The most distinctive residue of this site is a phenylalanine on a target helix, a broad aromatic surface that several binder side chains share. The target is gluconate 5-dehydrogenase, a bacterial enzyme that interconverts gluconate and 5-ketogluconate.

Target sequence: METHFFGPLQLSQAFAPVLARNGGGAILNILSVLSWISMPGVSTYCASKAAEWSLTNGLRNELRAQGTQVVGLHVGYMDTDMVRGVDAAKSAPEDVVRQAFAVLESGGYEVLADEISRQVRQGLSAEPAVYAGS

Starting binder, 73 residues: QNNIRILWAQLFIYDEDGKIIYVLVFGERDEKTGKLQIKEIVLVFDKDDDEDDVMEKLADKLLYFFNYFLKYQ

The predicted pose of the binder on its target:
């Protein structure tokens, strides 16, 4: 499925020639910790984010020759109540953008925007692995 | 909230004619009608614009997007 994978693929392909024009541009794909773990009740969404992460990895390889940087941005799960309030919501997006700029400027490929994203990413190589449900 | 579900989001960044172009794109489905739509937000900056100002304006647009994205978790 489908829209979550082929939508961003088609859009990336449409932008590829535009991105190439001045020695390459950048793509930042908004992903999630749910690319790497699943939660009850949202398994389809988690599968979609895993597919988008795979797409991100493929685009990185395919667009490297034109000089286009492809970056995956992972954020943790938060419900609406946790992002309510102007100060909290304002501070989180600004921090995410700052981290994304740092990765773009360094030539990196991955933004781990919050502590839960960093923990889950590190847990992919743990024993037992974070996705194994320990 | 409304019936919009965010399916994916991407930011495209490229240089053109001495400017830096940011195109924020997200795919959404109207759950009431089932229609898929692509929404685009385009921001254009000069290459010598203040980086903090650029990040602030991007964060404002990403706040709108993140509110949808996190809300649909």
């Amino acid at each position: 499925m489908e829209t979550h994978f082929f939508g961003p693929l088609q859009l990336s392909q449409a932008f590829a020639p535009v991105l190439a024009r001045n020695g390459g541009g950048a793509i930042l794909n908004i992903l999630s910790v749910l690319s790497w773990i699943s939660m009850p009740g949202v398994s389809t969404y988690c599968a979609s984010k895993a597919a988008e992460w795979s797409l991100t990895n493929g685009l990185r390889n395919e667009l490297r020759a034109q000089g286009t940087q492809v970056v995956g941005l992972h954020v943790g799960y938060m419900d609406t109540d946790m992002v309510r309030g102007v100060d909290a919501a304002k501070s989180a997006p600004e921090d995410v953008v700052r981290q994304a700029f740092a990765v773009l400027e360094s030539g990196g490929y991955e933004v781990l925007a919050d502590e839960i994203s960093r923990q889950v990413r590190q847990g992919l190589s743990a024993e037992p692995a974070v996705y194994a449900g320990s | 909230q409304n019936n919009i579900r965010i399916l994916w989001a991407q930011l495209f960044i490229y240089d053109e004619d001495g400017k830096i172009i940011y195109v924020l794109v997200f795919g959404e489905r109207d759950e009431k009608t089932g229609k898929l739509q692509i929404k685009e937000i385009v921001l254009v900056f000069d290459k010598d614009d203040d980086e903090d100002d650029v990040m602030e304006k991007l964060a404002d647009k990403l706040l709108y997007f993140f509110n949808y994205f996190l809300k649909y978790q």

That phenylalanine is F101. In the starting model it met Y22 from the binder's second strand and E51, V54, M55 and L58 from its long helix. Farther along that helix, A59, L63 and F66 reached target P93 and its neighbors. The other half of the interface was a strand pairing: backbone hydrogen bonds joined binder A9, L11 and I13 to target I30, L28 and A26. Between them, W8, Q10, F12 and Y14 met the target helix that runs through L11, F15 and L19.

Each verdict below, like each structure, is a prediction model's reading of the interface; nothing was measured in a laboratory. "The template" means the best design so far, to which each variant was compared.

### Variant 1: R5->L

When R5->L was modeled, the complex with the target was predicted to be unaffected, and the template stayed as it was. R5, on the binder's first strand, had only grazed target Y45, and L5 made no steady contact at all. Swapping a charged side chain for a greasy one probably mattered little because so little contact was at stake.

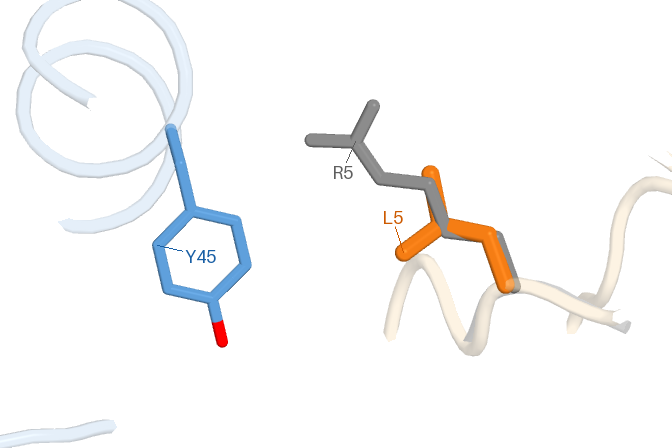
Close-up of R5->L beside target Y45, with the old side chain in gray, the new one in orange and the target in blue. Throughout, dashed lines are the polar contacts of just the one model drawn; a bond that most other predictions lack is treated as absent in the text.

### Variant 2: E51->N

For the entry E51->N, the prediction was no change from the template, which was kept. On the binder's helix, E51 had packed against target F101 while sitting near E105, a residue of like charge. N51 only brushed E105. The mutation removed a likely repulsion but also gave up the F101 contact, and these effects may have offset each other.

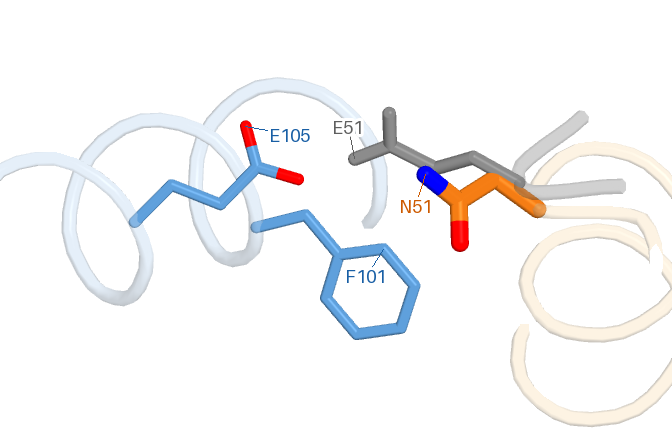
Close-up of E51->N with target F101 and E105.

### Variant 3: F12->V plus N67->F

Model output for F12->V plus N67->F indicated severely impaired binding to the target, so the template was retained. F12, on the first strand, had filled a pocket formed by target L11, S12, F15, L19 and I27. N67, on the helix, had no steady contact. The variant's placement was too uncertain to assign new contacts. Valine is smaller than phenylalanine and lacks its ring, so a poorly filled pocket is a plausible cause, but the pair cannot be separated.

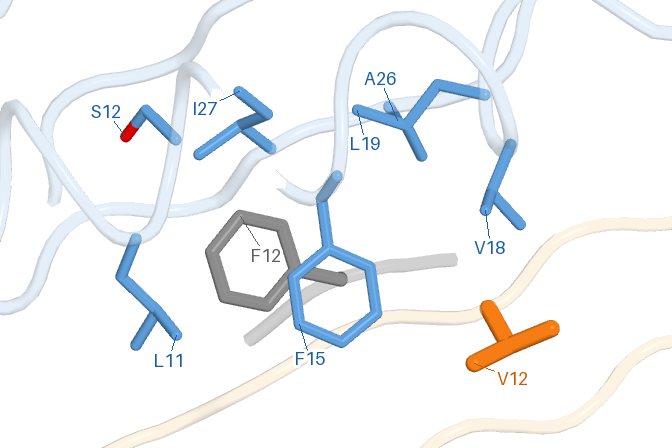
Close-up of F12->V, with the variant laid onto the earlier design's pose, near target L11, S12, F15, V18, L19, A26 and I27.

### Variant 4: Y14->M plus E16->D

When Y14->M and E16->D were modeled together, predicted binding was essentially unchanged, and neither mutation was carried forward. Y14 had packed on target V18 and L19; M14 used F15 and L19 instead. Nearby, E16 had lightly touched R21 and N22, and D16 touched only N22. Methionine is also large and hydrophobic, which probably let it replace tyrosine on this greasy patch.

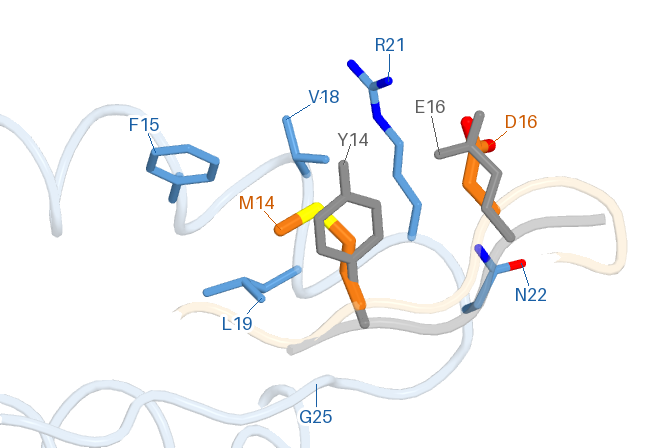
Close-up of Y14->M plus E16->D with target F15, V18, L19, R21, N22 and G25.

### Variant 5: D15->E plus L63->T

The entry D15->E plus L63->T was predicted to be an improvement on the running best, and it became the new template. At the end of the first strand, residue 15 kept its backbone hydrogen bond to target N22. On the helix, L63 had packed on P93, while T63 met both P93 and E94. Threonine's polarity may suit a spot beside a charged glutamate, but the gain belongs to the pair, since neither mutation was tested alone.

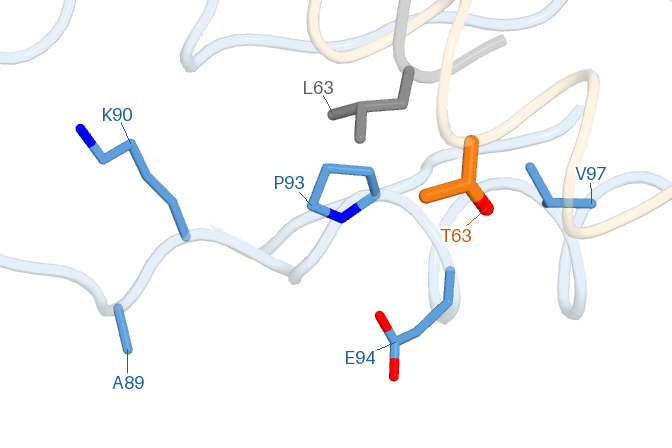
Close-up of L63->T with target A89, K90, P93, E94 and V97.

### Variant 6: A9->M plus L70->M

Model output for A9->M plus L70->M showed unaltered predicted binding to the target, and the template stayed in place. M9 preserved the backbone pairing with target I30 and still packed on it. Near the end of the helix, M70 kept L70's contact with M78 and added Y77. Both new side chains are hydrophobic, like the ones they replaced, which probably explains the tolerance.

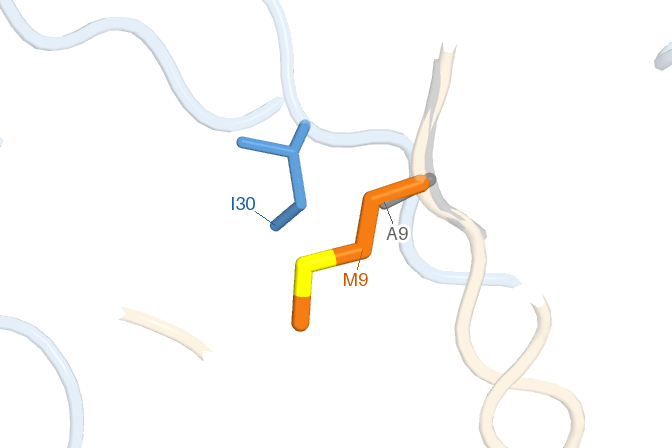
Close-up of A9->M with target I30.

### Variant 7: L58->Y plus F66->A

When L58->Y and F66->A were modeled together, the complex was predicted to be destabilized, and the template was kept. L58 had packed on target F101, but Y58 found no steady partner. F66 had spanned I30, L73, P93, V96 and V97; A66 retained only P93. Alanine is too small to cover that surface, so lost hydrophobic contact is a reasonable inference, though the two mutations' shares remain unknown.

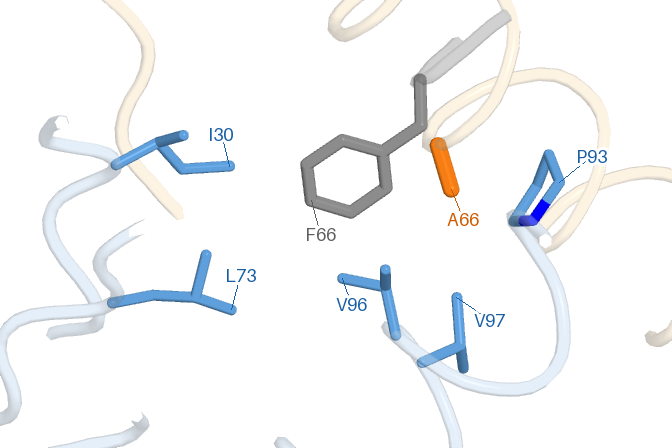
Close-up of F66->A with target I30, L73, P93, V96 and V97.

### Variant 8: L7->N

The entry L7->N was predicted to be a regression from the running best, so L7 remained. Near the start of the first strand, L7 had packed on target T3 and H4. N7 lost both, while its backbone gained a hydrogen bond to K49. With one interaction lost and another gained, the contacts alone do not settle why the variant fared worse.

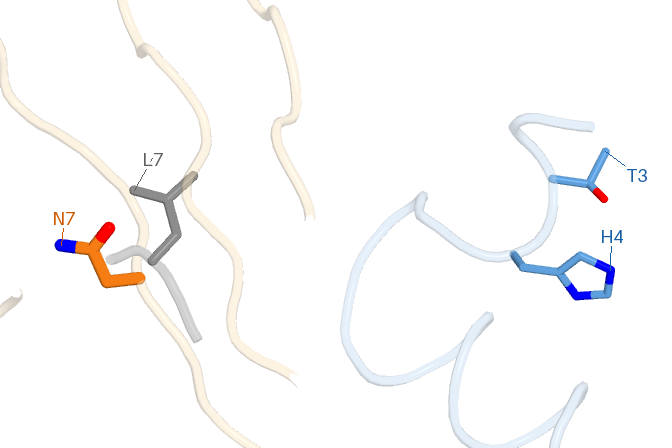
Close-up of L7->N with target T3 and H4.

### Variant 9: F66->L

Model output for F66->L gave unaltered predicted binding to the target, and F66 stayed in the template. L66 kept V96 and picked up M78, but let go of I30, L73, P93 and V97. Leucine has no ring, yet it is still a sizable hydrophobic side chain, which may be enough at this helix position.

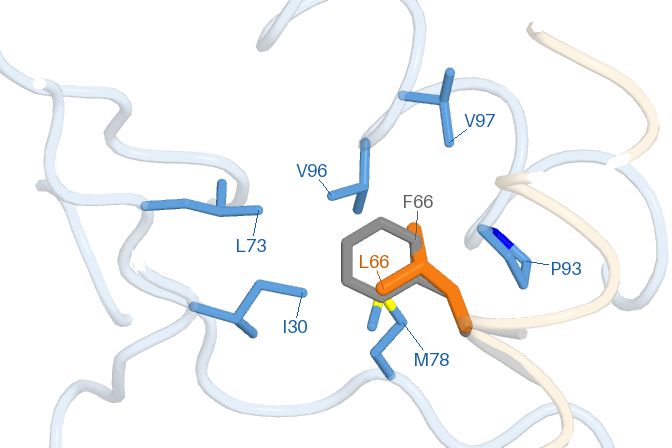
Close-up of F66->L with target I30, L73, M78, P93, V96 and V97.

### Variant 10: A59->V

When A59->V was modeled, the complex was predicted to be stabilized, and the variant became the new template. A59, in the middle of the helix's contact surface, had only skimmed target V97. V59 packed on E94, V97 and R98. Valine's extra bulk probably filled space that alanine had left open. As this was the only mutation, the predicted gain can be assigned to it.

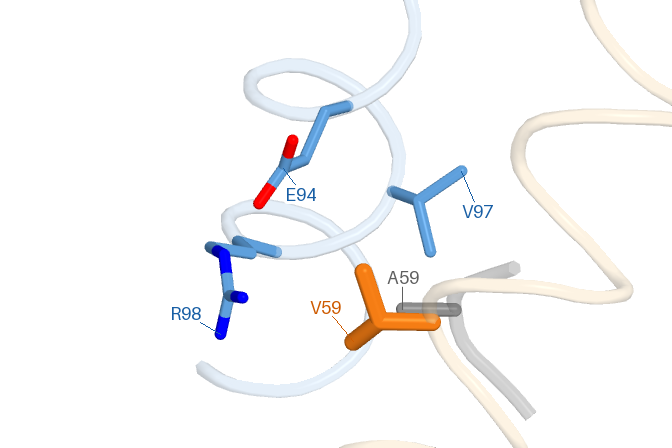
Close-up of A59->V with target E94, V97 and R98.

### Variant 11: R5->V

The entry R5->V was predicted to bring no change from the running best, and R5 was kept. As before, R5 made only a faint contact with target Y45, and V5 made none that was steady. A smaller hydrophobic side chain probably had little to gain or lose at this edge.

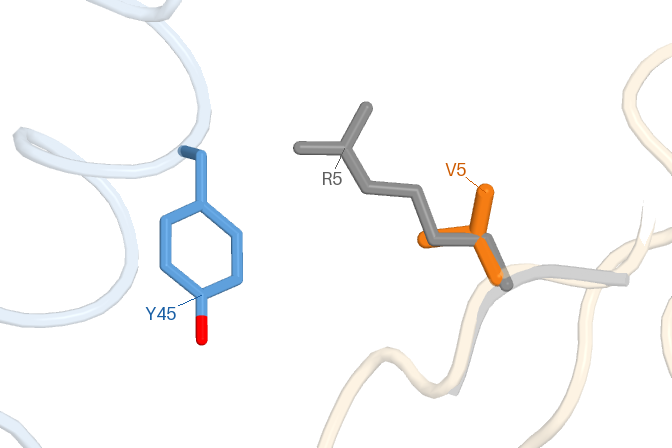
Close-up of R5->V with target Y45.

### Variant 12: L7->Q

Model output for L7->Q indicated unaltered binding to the target, and the template did not change. Q7 lost T3 and H4 and gained a backbone hydrogen bond to K49, exactly as N7 had. Elsewhere, binder I4 gained V42 and Y45, while L70 lost M78 and Q73 lost its hydrogen bond to Y45. The direct contacts therefore do not explain why glutamine was tolerated and asparagine was not.

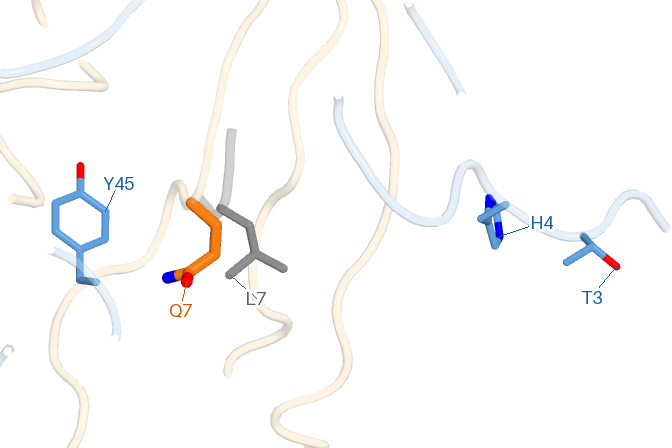
Close-up of L7->Q with target T3, H4 and Y45.

### Variant 13: I13->Y plus L62->S

When I13->Y and L62->S were modeled together, the complex was predicted to be unaffected, and neither was adopted. Y13 kept the backbone pairing with target A26, trading L104 for G25. On the helix, S62 still packed on V97 and F101, as L62 had. The preserved contacts may account for the tolerance.

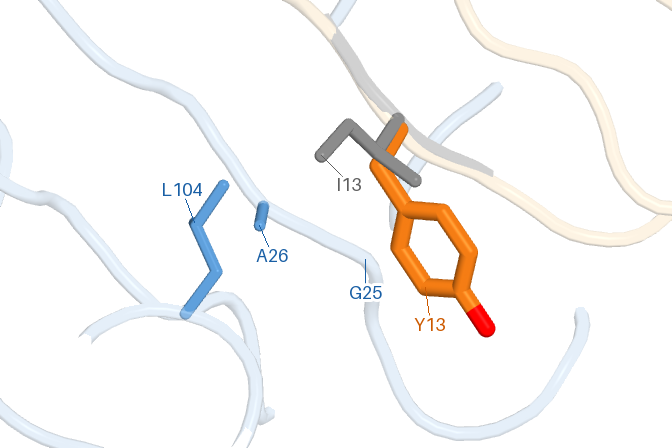
Close-up of I13->Y with target G25, A26 and L104.

### Variant 14: E16->D

The entry E16->D was predicted to be no change from the running best, so E16 stayed. In this template E16 formed a salt bridge with target R21; D16 merely touched N22. Aspartate keeps the charge on a shorter side chain, which may explain the lost bridge. That bridge apparently contributed little to the prediction.

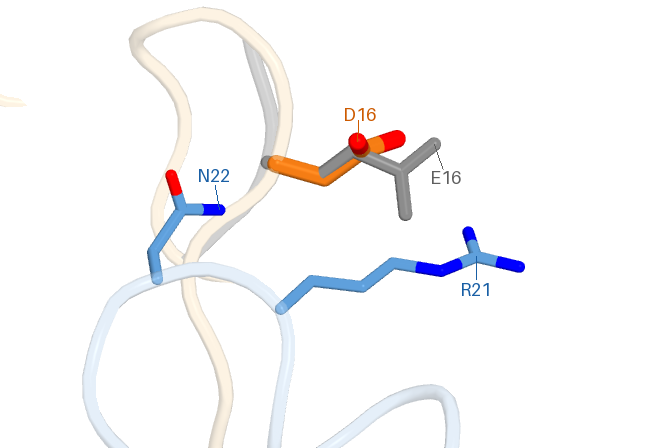
Close-up of E16->D with target R21 and N22.

### Variant 15: L70->R

Model output for L70->R showed unaltered predicted binding to the target, and L70 was retained. L70 had packed on M78. R70 instead packed on D79 and T80, and its side chain hydrogen-bonded to the backbone of D79. Polar contacts probably compensated for the lost hydrophobic one.

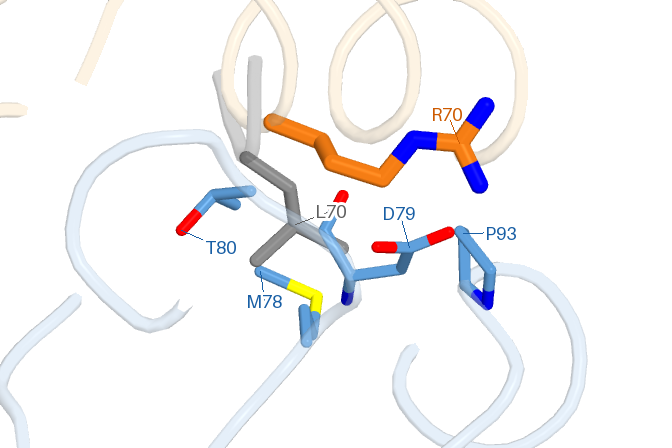
Close-up of L70->R with target M78, D79, T80 and P93.

### Variant 16: E15->F

When E15->F was modeled, the complex was predicted to be unaffected, and E15 remained. The hydrogen bond to target N22 comes from the binder's backbone, and it survived the switch from a charged side chain to an aromatic one. That probably explains the small effect.

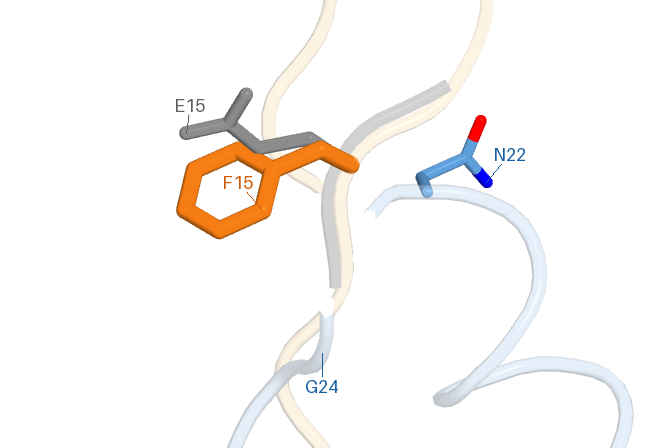
Close-up of E15->F with target N22 and G24.

### Variant 17: F69->L plus Q73->W

The entry F69->L plus Q73->W was predicted to be no change from the running best, and the template held. L69 only grazed target I30, on which F69 had packed. At the binder's tail, W73 kept Q73's hydrogen bond to Y45, packed on I30, L31 and K49, and hydrogen-bonded through its side chain to the backbone of L31. The large aromatic residue may have offset the weaker contact at 69.

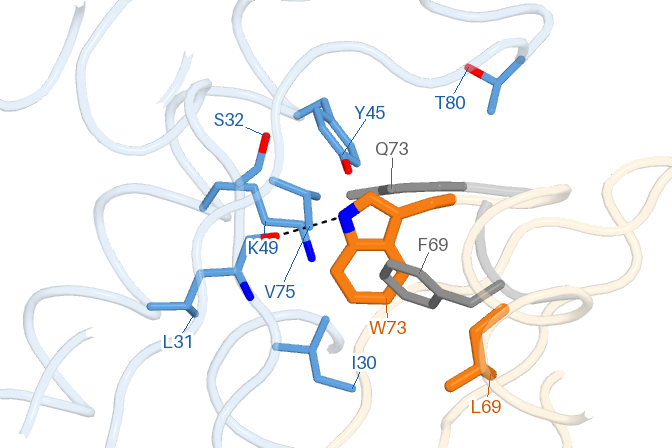
Close-up of F69->L plus Q73->W with target I30, L31, S32, Y45, K49, V75 and T80.

### Variant 18: E15->S

Model output for E15->S indicated unaltered binding to the target, and E15 was kept. S15 preserved the backbone hydrogen bond to N22, as F15 had. Again, the side chain's charge and size seemed to matter little.

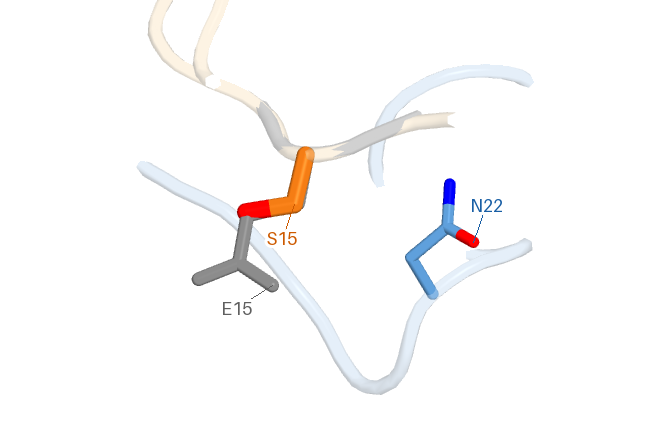
Close-up of E15->S with target N22.

### The final design and its lessons

The best design overall was the template from variant 10, which differs from the start by D15->E, L63->T and A59->V. It was predicted to bind better than the starting design, with a confidently modeled interface.

Final binder: QNNIRILWAQLFIYEEDGKIIYVLVFGERDEKTGKLQIKEIVLVFDKDDDEDDVMEKLVDKLTYFFNYFLKYQ

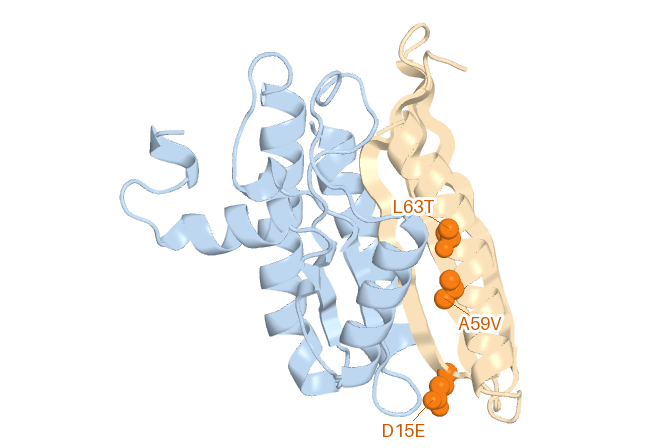
The whole final complex, with the target in pale blue, the binder in pale orange and the side chains that differ from the start as orange spheres.

The predictions favor a binder that does two jobs: pairing a strand with target A26 to I30, and laying a hydrophobic helix face against P93 to F101.

On the strand, positions 9, 11 and 13 carry the backbone pairing. Methionine at 9 and tyrosine at 13 preserved it, each in a paired variant. Position 12 appears to want a large aromatic side chain for the pocket around F15, though valine was tested there only alongside N67->F. Position 14 accepted tyrosine or methionine. Position 7 accepted leucine or glutamine but not asparagine, for reasons the contacts leave open.

On the helix, the clearest lesson is valine at 59, which fills space beside V97 better than alanine. Threonine at 63 suits the P93 and E94 corner, but its benefit was never separated from that of E15. Position 66 favors a sizable hydrophobe: leucine was tolerated, while alanine fared worse in company with L58->Y. Leucine at 58 is the safer choice for meeting F101, with the same caveat.

Positions 5, 15 and 16 look permissive, and 70 accepted either a hydrophobic side chain or arginine. What the predictions advise against is shrinking the side chains that fill the hydrophobic pockets, or counting on a new hydrogen bond at the edge to make up for a lost contact.